The target is a protein kinase domain-containing protein from Schizophyllaceae.

Target sequence: MALRDDLVSGLAAEYIAYSRHLQSLQGGLVPICYGLFVSDQPARADEPPLIGALVLSYVGTPPPVAFPQLPDLVRRQILLALQELHDAGVVHRDLAERNIVLEPLRPDGTVSGPDDFKVHIIDFDAIETGHECPGLEGDPPCEQLTEVVEMFGLGGR

Starting binder sequence: MSKEEYIEYVLDSLKPIVKAMKESGIKLLHIQVFQPTGGKSLKLHIDIRIVDDDDDDDDVIFNITIEDDDGDVEKYKIRSSSGFEIVKN

Structure prediction before any mutation:
């Protein structure tokens, strides 16, 4: 049953992230977290499996392509979203395409400019808190933001 | 338990959440579910959408992505008032 303990701990850690470290960002940069629900401990031999359910607002879908293949417009908005997360004191330790969500803002879902979508960040079971971000202009500059600028090809101004 | 039986079990367990969505007017939610199955664990991402194109409040669409311990991903689309549509990657 060690696997059950690990699964419950992961959901609980993410719920704590939403409730304690991301509350000011809910409904904006990050989804609204409605709660964590865990099923009753199952009976023994023929028991139905334990279920933990983290309930979030829907914010859109991850991009269909890798970061370098995204349009410049989208990559810049992702960088701005990451700065917003860092300004709230949180560093995401599993930054990947699957954890970036693009919410269409037009009724027909089309994207032609920066005002046509919103970037959300998800999956907070691996984070660093208490981050005092020096930004890109600090001495030394923020390591993660600097890496993203280079990965995204944005350092050329 | 077959994967289809497991999905039905999970969706059945989510019925109180669907009821709460209808009572509160929430039309779309994302739910993360973790469950061990036969010594393996499954991670499910479920988007629940309530469809109210007509008078039928029971039309609910579940878009389900299942990820196992090996990182394999399967996708399902289930509509409560119609036949099942399965999308696999």
């Amino acid at each position: 049953m060690a696997l059950r303990d690990d699964l419950v701990s992961g959901l609980a850690a993410e719920y704590i992230a939403y409730s304690r470290h991301l509350q000011s960002l809910q409904g904006g940069l990050v989804p609204i977290c409605y709660g964590l629900f865990v099923s009753d401990q199952p009976a023994r031999a023929d028991e139905p499996p334990l279920i933990g359910a983290l309930v979030l607002s829907y914010v859109g879908t991850p991009p269909p392509v890798a970061f370098p293949q995204l349009p410049d417009l989208v990559r810049r908005q992702i960088l701005l979203a990451l700065q917003e997360l860092h300004d709230a004191g949180v560093v995401h330790r599993d930054l990947a395409e699957r954890n970036i969500v693009l919410e269409p803002l037009r009724p027909d879902g089309t994207v032609s400019g920066p005002d046509d979508f919103k970037v959300h960040i998800i999956d907070f079971d691996a984070i660093e808190t208490g981050h005092e971000c020096p930004g890109l202009e600090g001495d030394p500059p923020c390591e993660q933001l600097t890496e993203v600028v280079e990965m995204f090809g944005l350092g050329g101004r | 338990m077959s994967k289809e039986e497991y999905i039905e079990y999970v969706l059945d367990s989510l019925k109180p959440i669907v009821k709460a969505m209808k009572e509160s007017g929430i039309k779309l939610l994302h739910i993360q579910v973790f469950q061990p199955t036969g010594g393996k664990s499954l991670k499910l991402h479920i988007d629940i959408r309530i469809v109210d194109d007509d008078d039928d409040d029971d039309d609910v669409i579940f878009n389900i992505t299942i990820e196992d311990d090996d990182g394999d991903v399967e996708k399902y689309k289930i509509r409560s008032s119609s036949g099942f549509e399965i999308v696999k990657n």

All structures and binding outcomes here are computer predictions, not measurements.

The first design mutates the binder with Tyr9Ala, and its predicted binding is weaker than that of the starting sequence, which remains the parent. Tyr9, in the binder's first helix, lies against target Pro48 and Ile51 and hydrogen bonds to the backbone of Pro49. Alanine makes no lasting contact, probably because it is too short to reach this nonpolar patch.

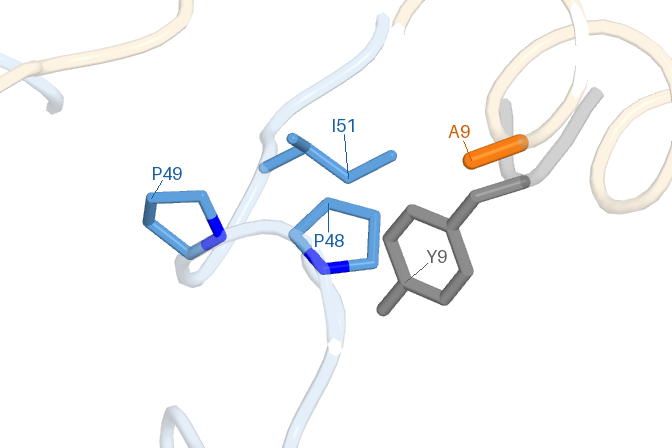
Tyr9Ala beside target Pro48, Pro49 and Ile51, with the old side chain gray, the new one orange and target residues blue. Each close-up shows one of several predicted models, with close polar atoms joined by dashes; the text follows the consensus of the predictions, so the two can differ.

Benchmarked against the parent sequence, His30Asn ranks about equally for predicted binding and is not kept. His30, in the binder's first strand, shares a backbone hydrogen bond with target Leu56 and also rests against it. Asparagine gives up the packing but keeps the bond, which needs no particular side chain.

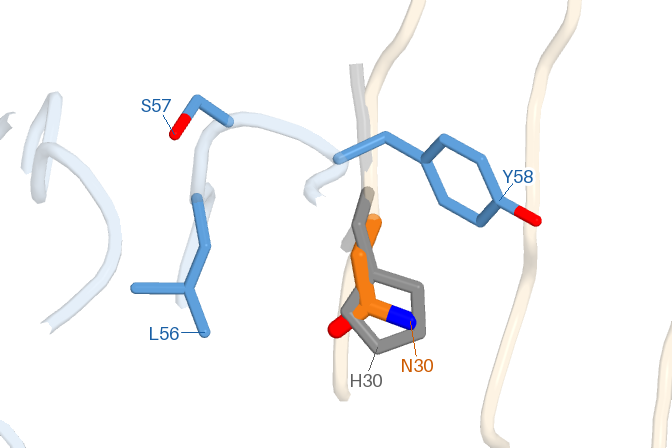
His30Asn with target Leu56, Ser57 and Tyr58.

The prediction for Gln32Lys + Pro36Arg is that it greatly strengthens binding, making it the new parent sequence. In the first strand, Lys32 keeps glutamine's packing and backbone hydrogen bond with target Leu54, and adds salt bridges to target Glu14 and Asp123. Arg36 loses proline's contact with target Arg4 and finds no steady replacement. A positive charge reaching two acidic residues is the likeliest explanation, though neither mutation is tested alone.

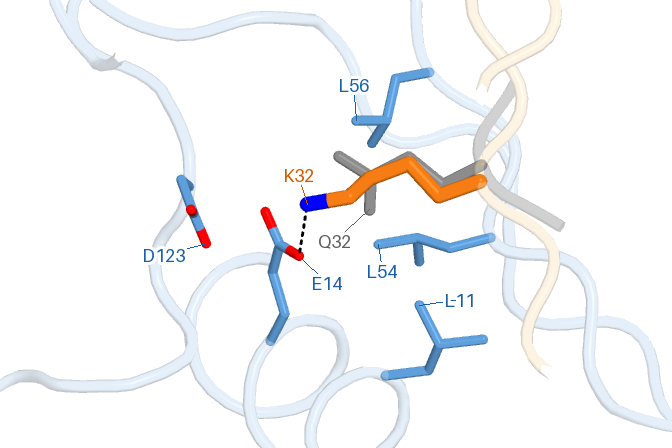
Gln32Lys among target Leu11, Glu14, Leu54, Leu56 and Asp123.

The sequence containing Val33Thr + Gln35Glu is predicted to bind more loosely than the parent and is dropped. Both original strand residues touch target Ile51. Thr33 retains only valine's contact with target Ala53, while Glu35 moves to target Pro49. A hydroxyl and a negative charge plausibly suit this hydrophobic surface poorly.

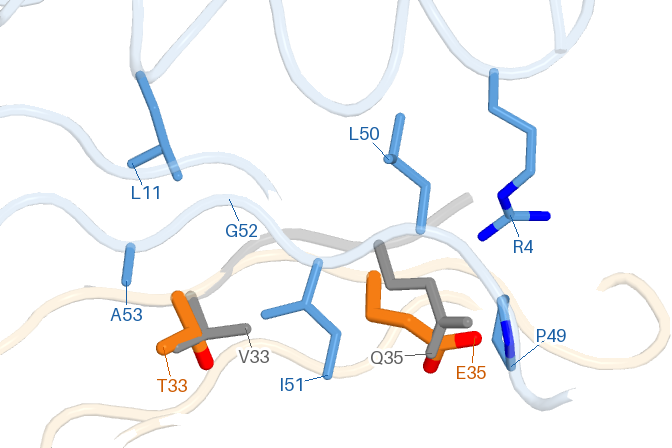
Val33Thr + Gln35Glu near target Pro49, Ile51 and Ala53.

The Ile26Phe variant loses predicted affinity, so the parent stands. Either side chain at this loop position rests on target Tyr34, and binder His30 even gains packing against target Leu56. The contacts do not explain the loss, although the ring may be too bulky here.

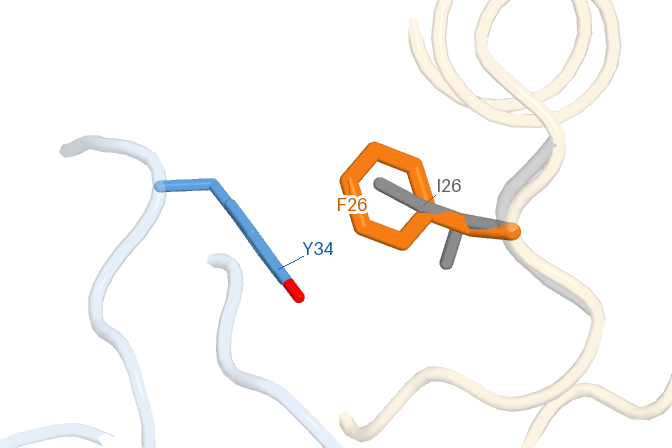
Ile26Phe next to target Tyr34.

Predicted binding strength for Ile26Val + Leu29Met seems level with the parent, which is retained. Val26 still meets target Tyr34. In the first strand, Met29 leaves that tyrosine and only grazes target Val55, Leu56 and Tyr58, suggesting that some loss of packing at this end is tolerable.

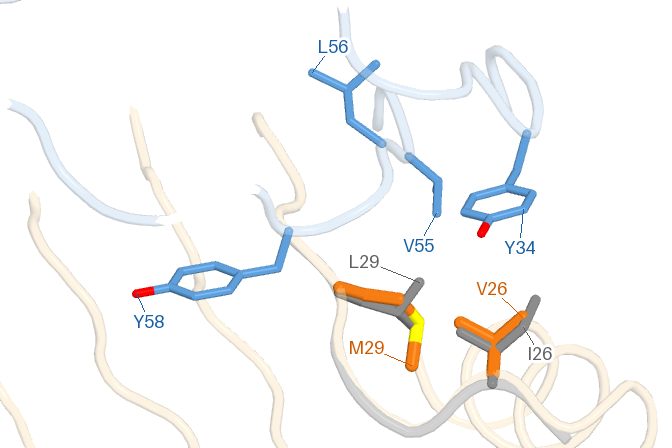
Ile26Val + Leu29Met with target Tyr34, Val55, Leu56 and Tyr58.

Compared with the parent, Tyr9Ala + Lys22Arg + Lys32Leu ranks far lower for predicted binding and is discarded. Leu32 preserves the contacts with target Leu54 but cannot form salt bridges to Glu14 and Asp123. Ala9 loses target Pro48, binder Ile17 and Met21 also lose their contacts, and helix position 22 has no steady partner before or after. The result fits an important role for Lys32, but Tyr9Ala was unfavorable alone and may share the blame.

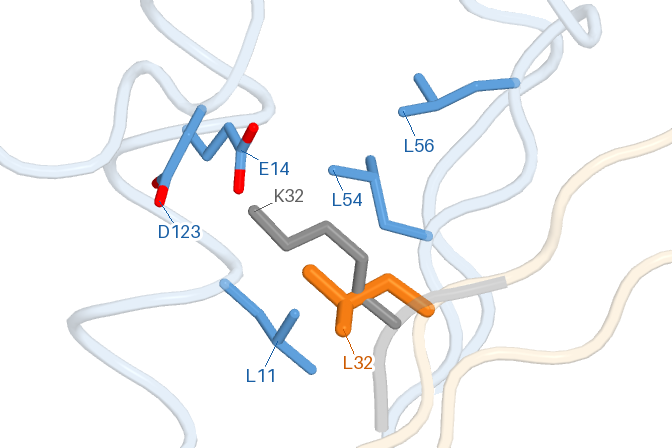
Lys32Leu among target Leu11, Glu14, Leu54, Leu56 and Asp123.

Ser13Phe + Phe34Lys + Arg36Ile is expected to strengthen binding, and it becomes the parent sequence. Where serine made no steady contact, Phe13 reaches from the helix to target Phe37, Val38, Ser39 and Ile51. Lys34 keeps the backbone bond to target Gly52 and the contact with Leu11, and adds Leu7. Ile36, unlike arginine, nestles against target Leu7, Leu50 and Ile51 and forms a backbone bond with Leu50, to which binder Thr37 now also hydrogen bonds. More buried nonpolar surface and longer strand pairing could both help, but the credit cannot be divided.

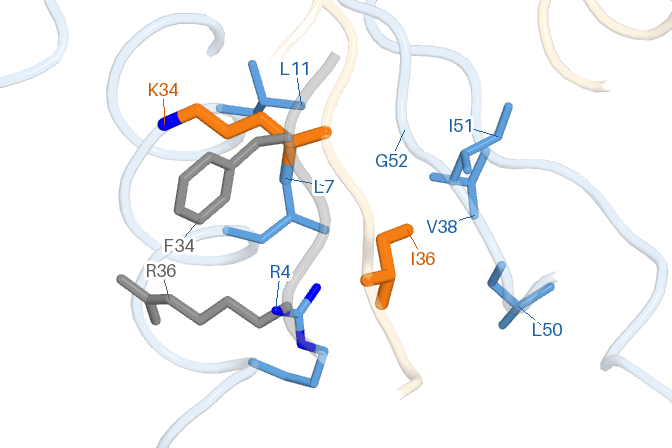
Phe34Lys + Arg36Ile near target Leu7, Leu11, Leu50, Ile51 and Gly52.

The sequence containing Leu14Phe + Leu28Val + Leu29Phe binds much more loosely in the model and is set aside. Phe14, in the helix, presses on target Ala53, which leucine only brushed. Val28 still touches target Tyr58 but loses the backbone bond to it, and Phe29 shifts from target Tyr34 to Val55. Binder Tyr6 and Val10 also let go of target Ile51. Two added rings may crowd the space where helix and strand meet the target.

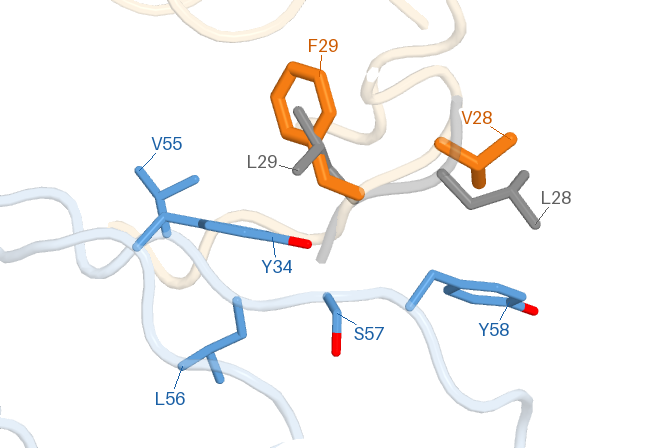
Leu28Val + Leu29Phe with target Tyr34, Val55 and Tyr58.

The Tyr9Ile + Thr37Phe + Gly39Val variant roughly keeps its predicted affinity, leaving the parent in place. Ile9 only skims target Ile51, giving up tyrosine's contacts with Pro48 and Pro49. Phe37 trades threonine's hydrogen bond and packing at target Leu50 for a faint touch on Pro49, and Val39 loses glycine's marginal contact with target Arg4. The contacts do not explain why these losses cost so little. Perhaps Tyr9 matters less now that Phe13 also covers target Ile51.

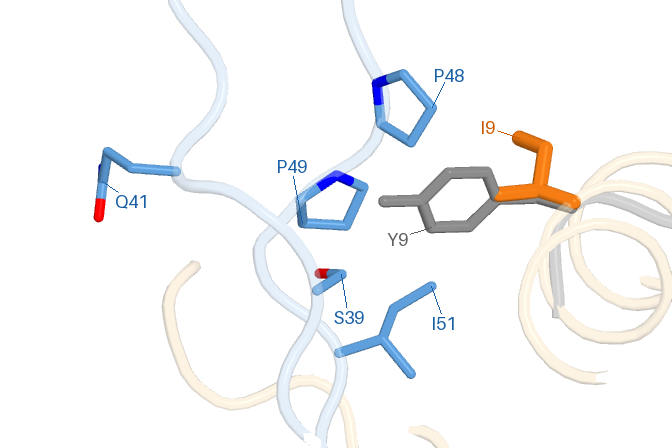
Tyr9Ile near target Pro48, Pro49 and Ile51.

Computed binding strength for Val10Ile + Ile17Leu + Ile36Asn is lower than for the parent, so it is not carried forward. The conservative helix mutations keep their partners, target Ile51 for position 10 and Phe37 for position 17, and Leu17 adds target Val55. Asn36 lies against target Asp5 and Leu7, losing Ile51 and both the packing and the backbone bond at Leu50. Binder Thr37 loses its bond too. The strand's end seems to loosen, though the helix mutations could also contribute.

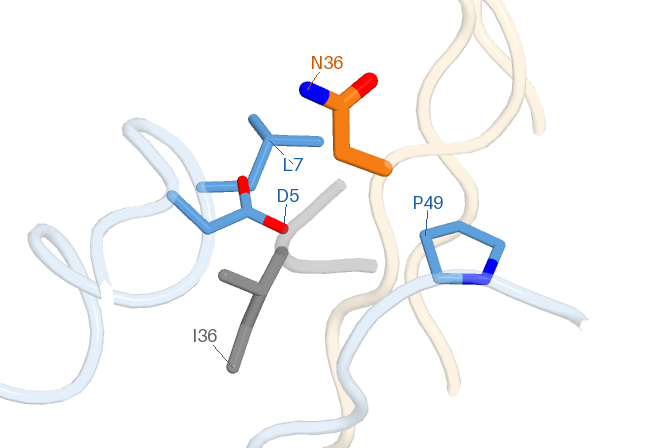
Ile36Asn with target Asp5, Leu7 and Pro49, the old binder overlaid on the new pose.

Against the same parent, His30Ile ranks lower for predicted binding and is dropped. Both residues make the backbone bond to target Leu56 and touch Tyr58, so the contacts offer no explanation. Since asparagine was tolerated earlier, this position may prefer a polar side chain or one that does not branch so near the backbone.

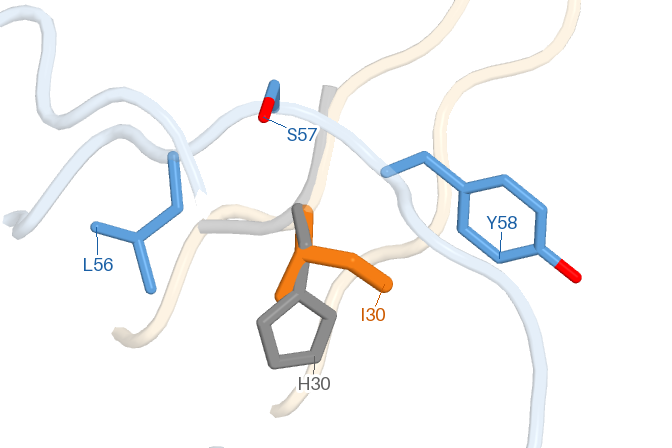
His30Ile with target Leu56, Ser57 and Tyr58.

The model suggests that Tyr6His + Met21Lys + Ile36Asp leaves binding essentially unchanged, and the parent stays. In the helix, His6 loses target Ile51, while Lys21 lies on target Tyr34 as methionine did, presumably using its hydrocarbon stem. Asp36 sheds the packing on target Leu50 and Ile51 but keeps Leu7 and the backbone bond to Leu50. Position 36 therefore need not be hydrophobic, and polarity alone is unlikely to explain the Asn36 design.

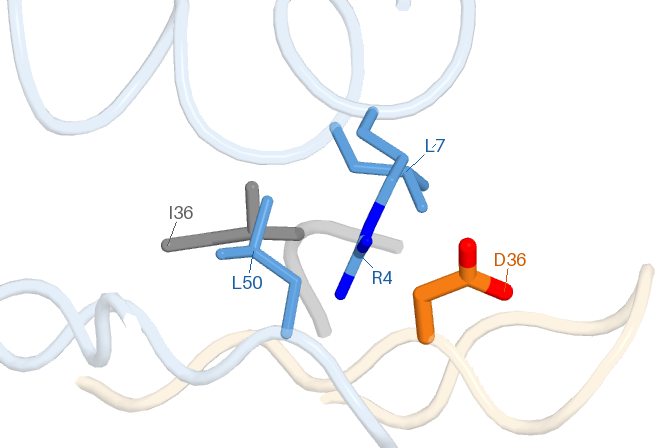
Ile36Asp with target Arg4, Leu7 and Leu50, the old binder overlaid on the new pose.

The sequence containing Lys34Asp + Thr37Val + Gly38His is predicted to bind about as tightly as the parent and does not replace it. Asp34 loses target Leu7 but keeps Leu11 and the backbone bond to Gly52, so the sign of the charge seems unimportant here. Val37 moves from target Leu50 to Leu7, and loop position 38 stays free of lasting contacts. Both hydrogen bonds to target Leu50 disappear, suggesting that neither is essential.

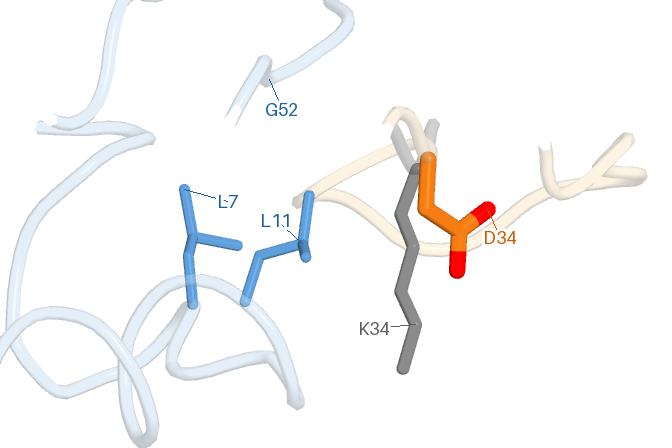
Lys34Asp beside target Leu7, Leu11 and Gly52.

The Gln35Leu variant gains predicted affinity and becomes the parent sequence. In this background glutamine rests only on target Pro49, whereas leucine spans Pro49 and Ile51. Binder Thr37 also picks up Pro49, although Met1, Tyr6 and Val10 lose contacts. This single mutation suggests that the patch prefers a hydrophobic partner, in keeping with the earlier Glu35 design.

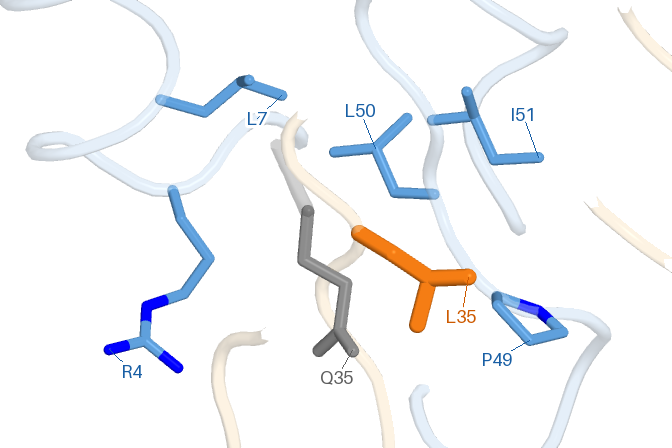
Gln35Leu near target Pro49, Leu50 and Ile51.

Predicted binding strength for Ile26Val seems level with the new parent, and it is not adopted. Valine keeps the contact with target Tyr34, so the extra carbon of isoleucine apparently adds little.

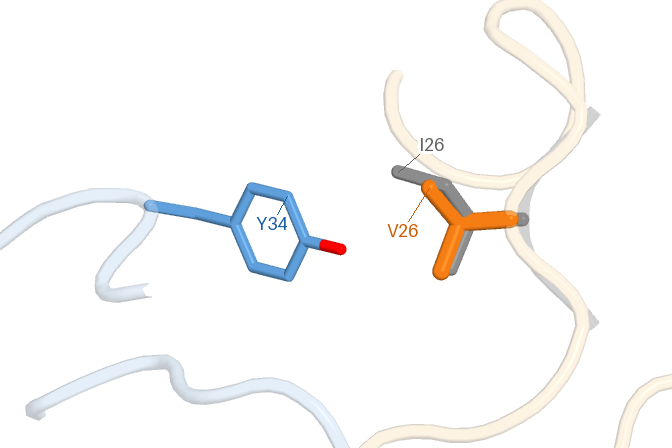
Ile26Val next to target Tyr34.

The best design overall carries Ser13Phe + Gln32Lys + Phe34Lys + Gln35Leu + Pro36Ile. It is predicted to bind far better than the starting sequence, with a confidently modelled interface.

Final binder sequence: MSKEEYIEYVLDFLKPIVKAMKESGIKLLHIKVKLITGGKSLKLHIDIRIVDDDDDDDDVIFNITIEDDDGDVEKYKIRSSSGFEIVKN

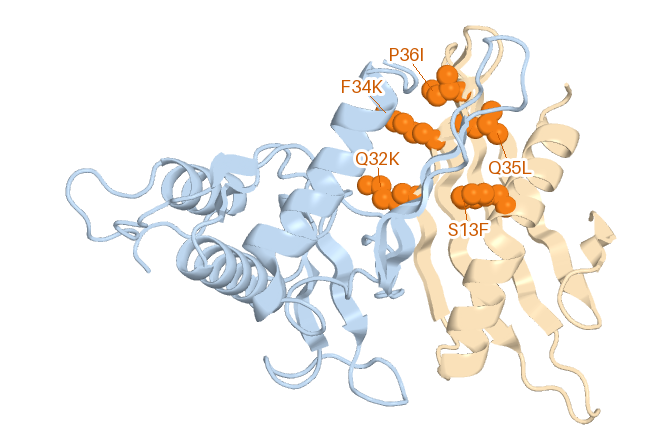
The final complex, with the target pale blue, the binder pale orange and side chains that differ from the start as orange spheres.

The predictions favor a binder strand that pairs with the target's strand, with backbone hydrogen bonds from binder positions 30, 32, 34 and 36 to target Leu56, Leu54, Gly52 and Leu50. Along it, they favor lysine at 32, facing target Glu14 and Asp123, and hydrophobic side chains at 33 and 35, over target Ala53, Ile51 and Pro49. From the helix, Phe13 and Tyr9 cover the neighboring nonpolar surface around target Phe37, Ile51 and Pro48, while a small aliphatic residue at binder position 26 suffices for target Tyr34. Binder positions 34, 36 and 37 accept varied chemistry.

The predictions disfavor alanine at 9, phenylalanine at 26 and isoleucine at 30. With less certainty, since these mutations came in groups, they also argue against removing the charge at 32, making 33 and 35 more polar, and adding aromatic bulk at 14 and 29.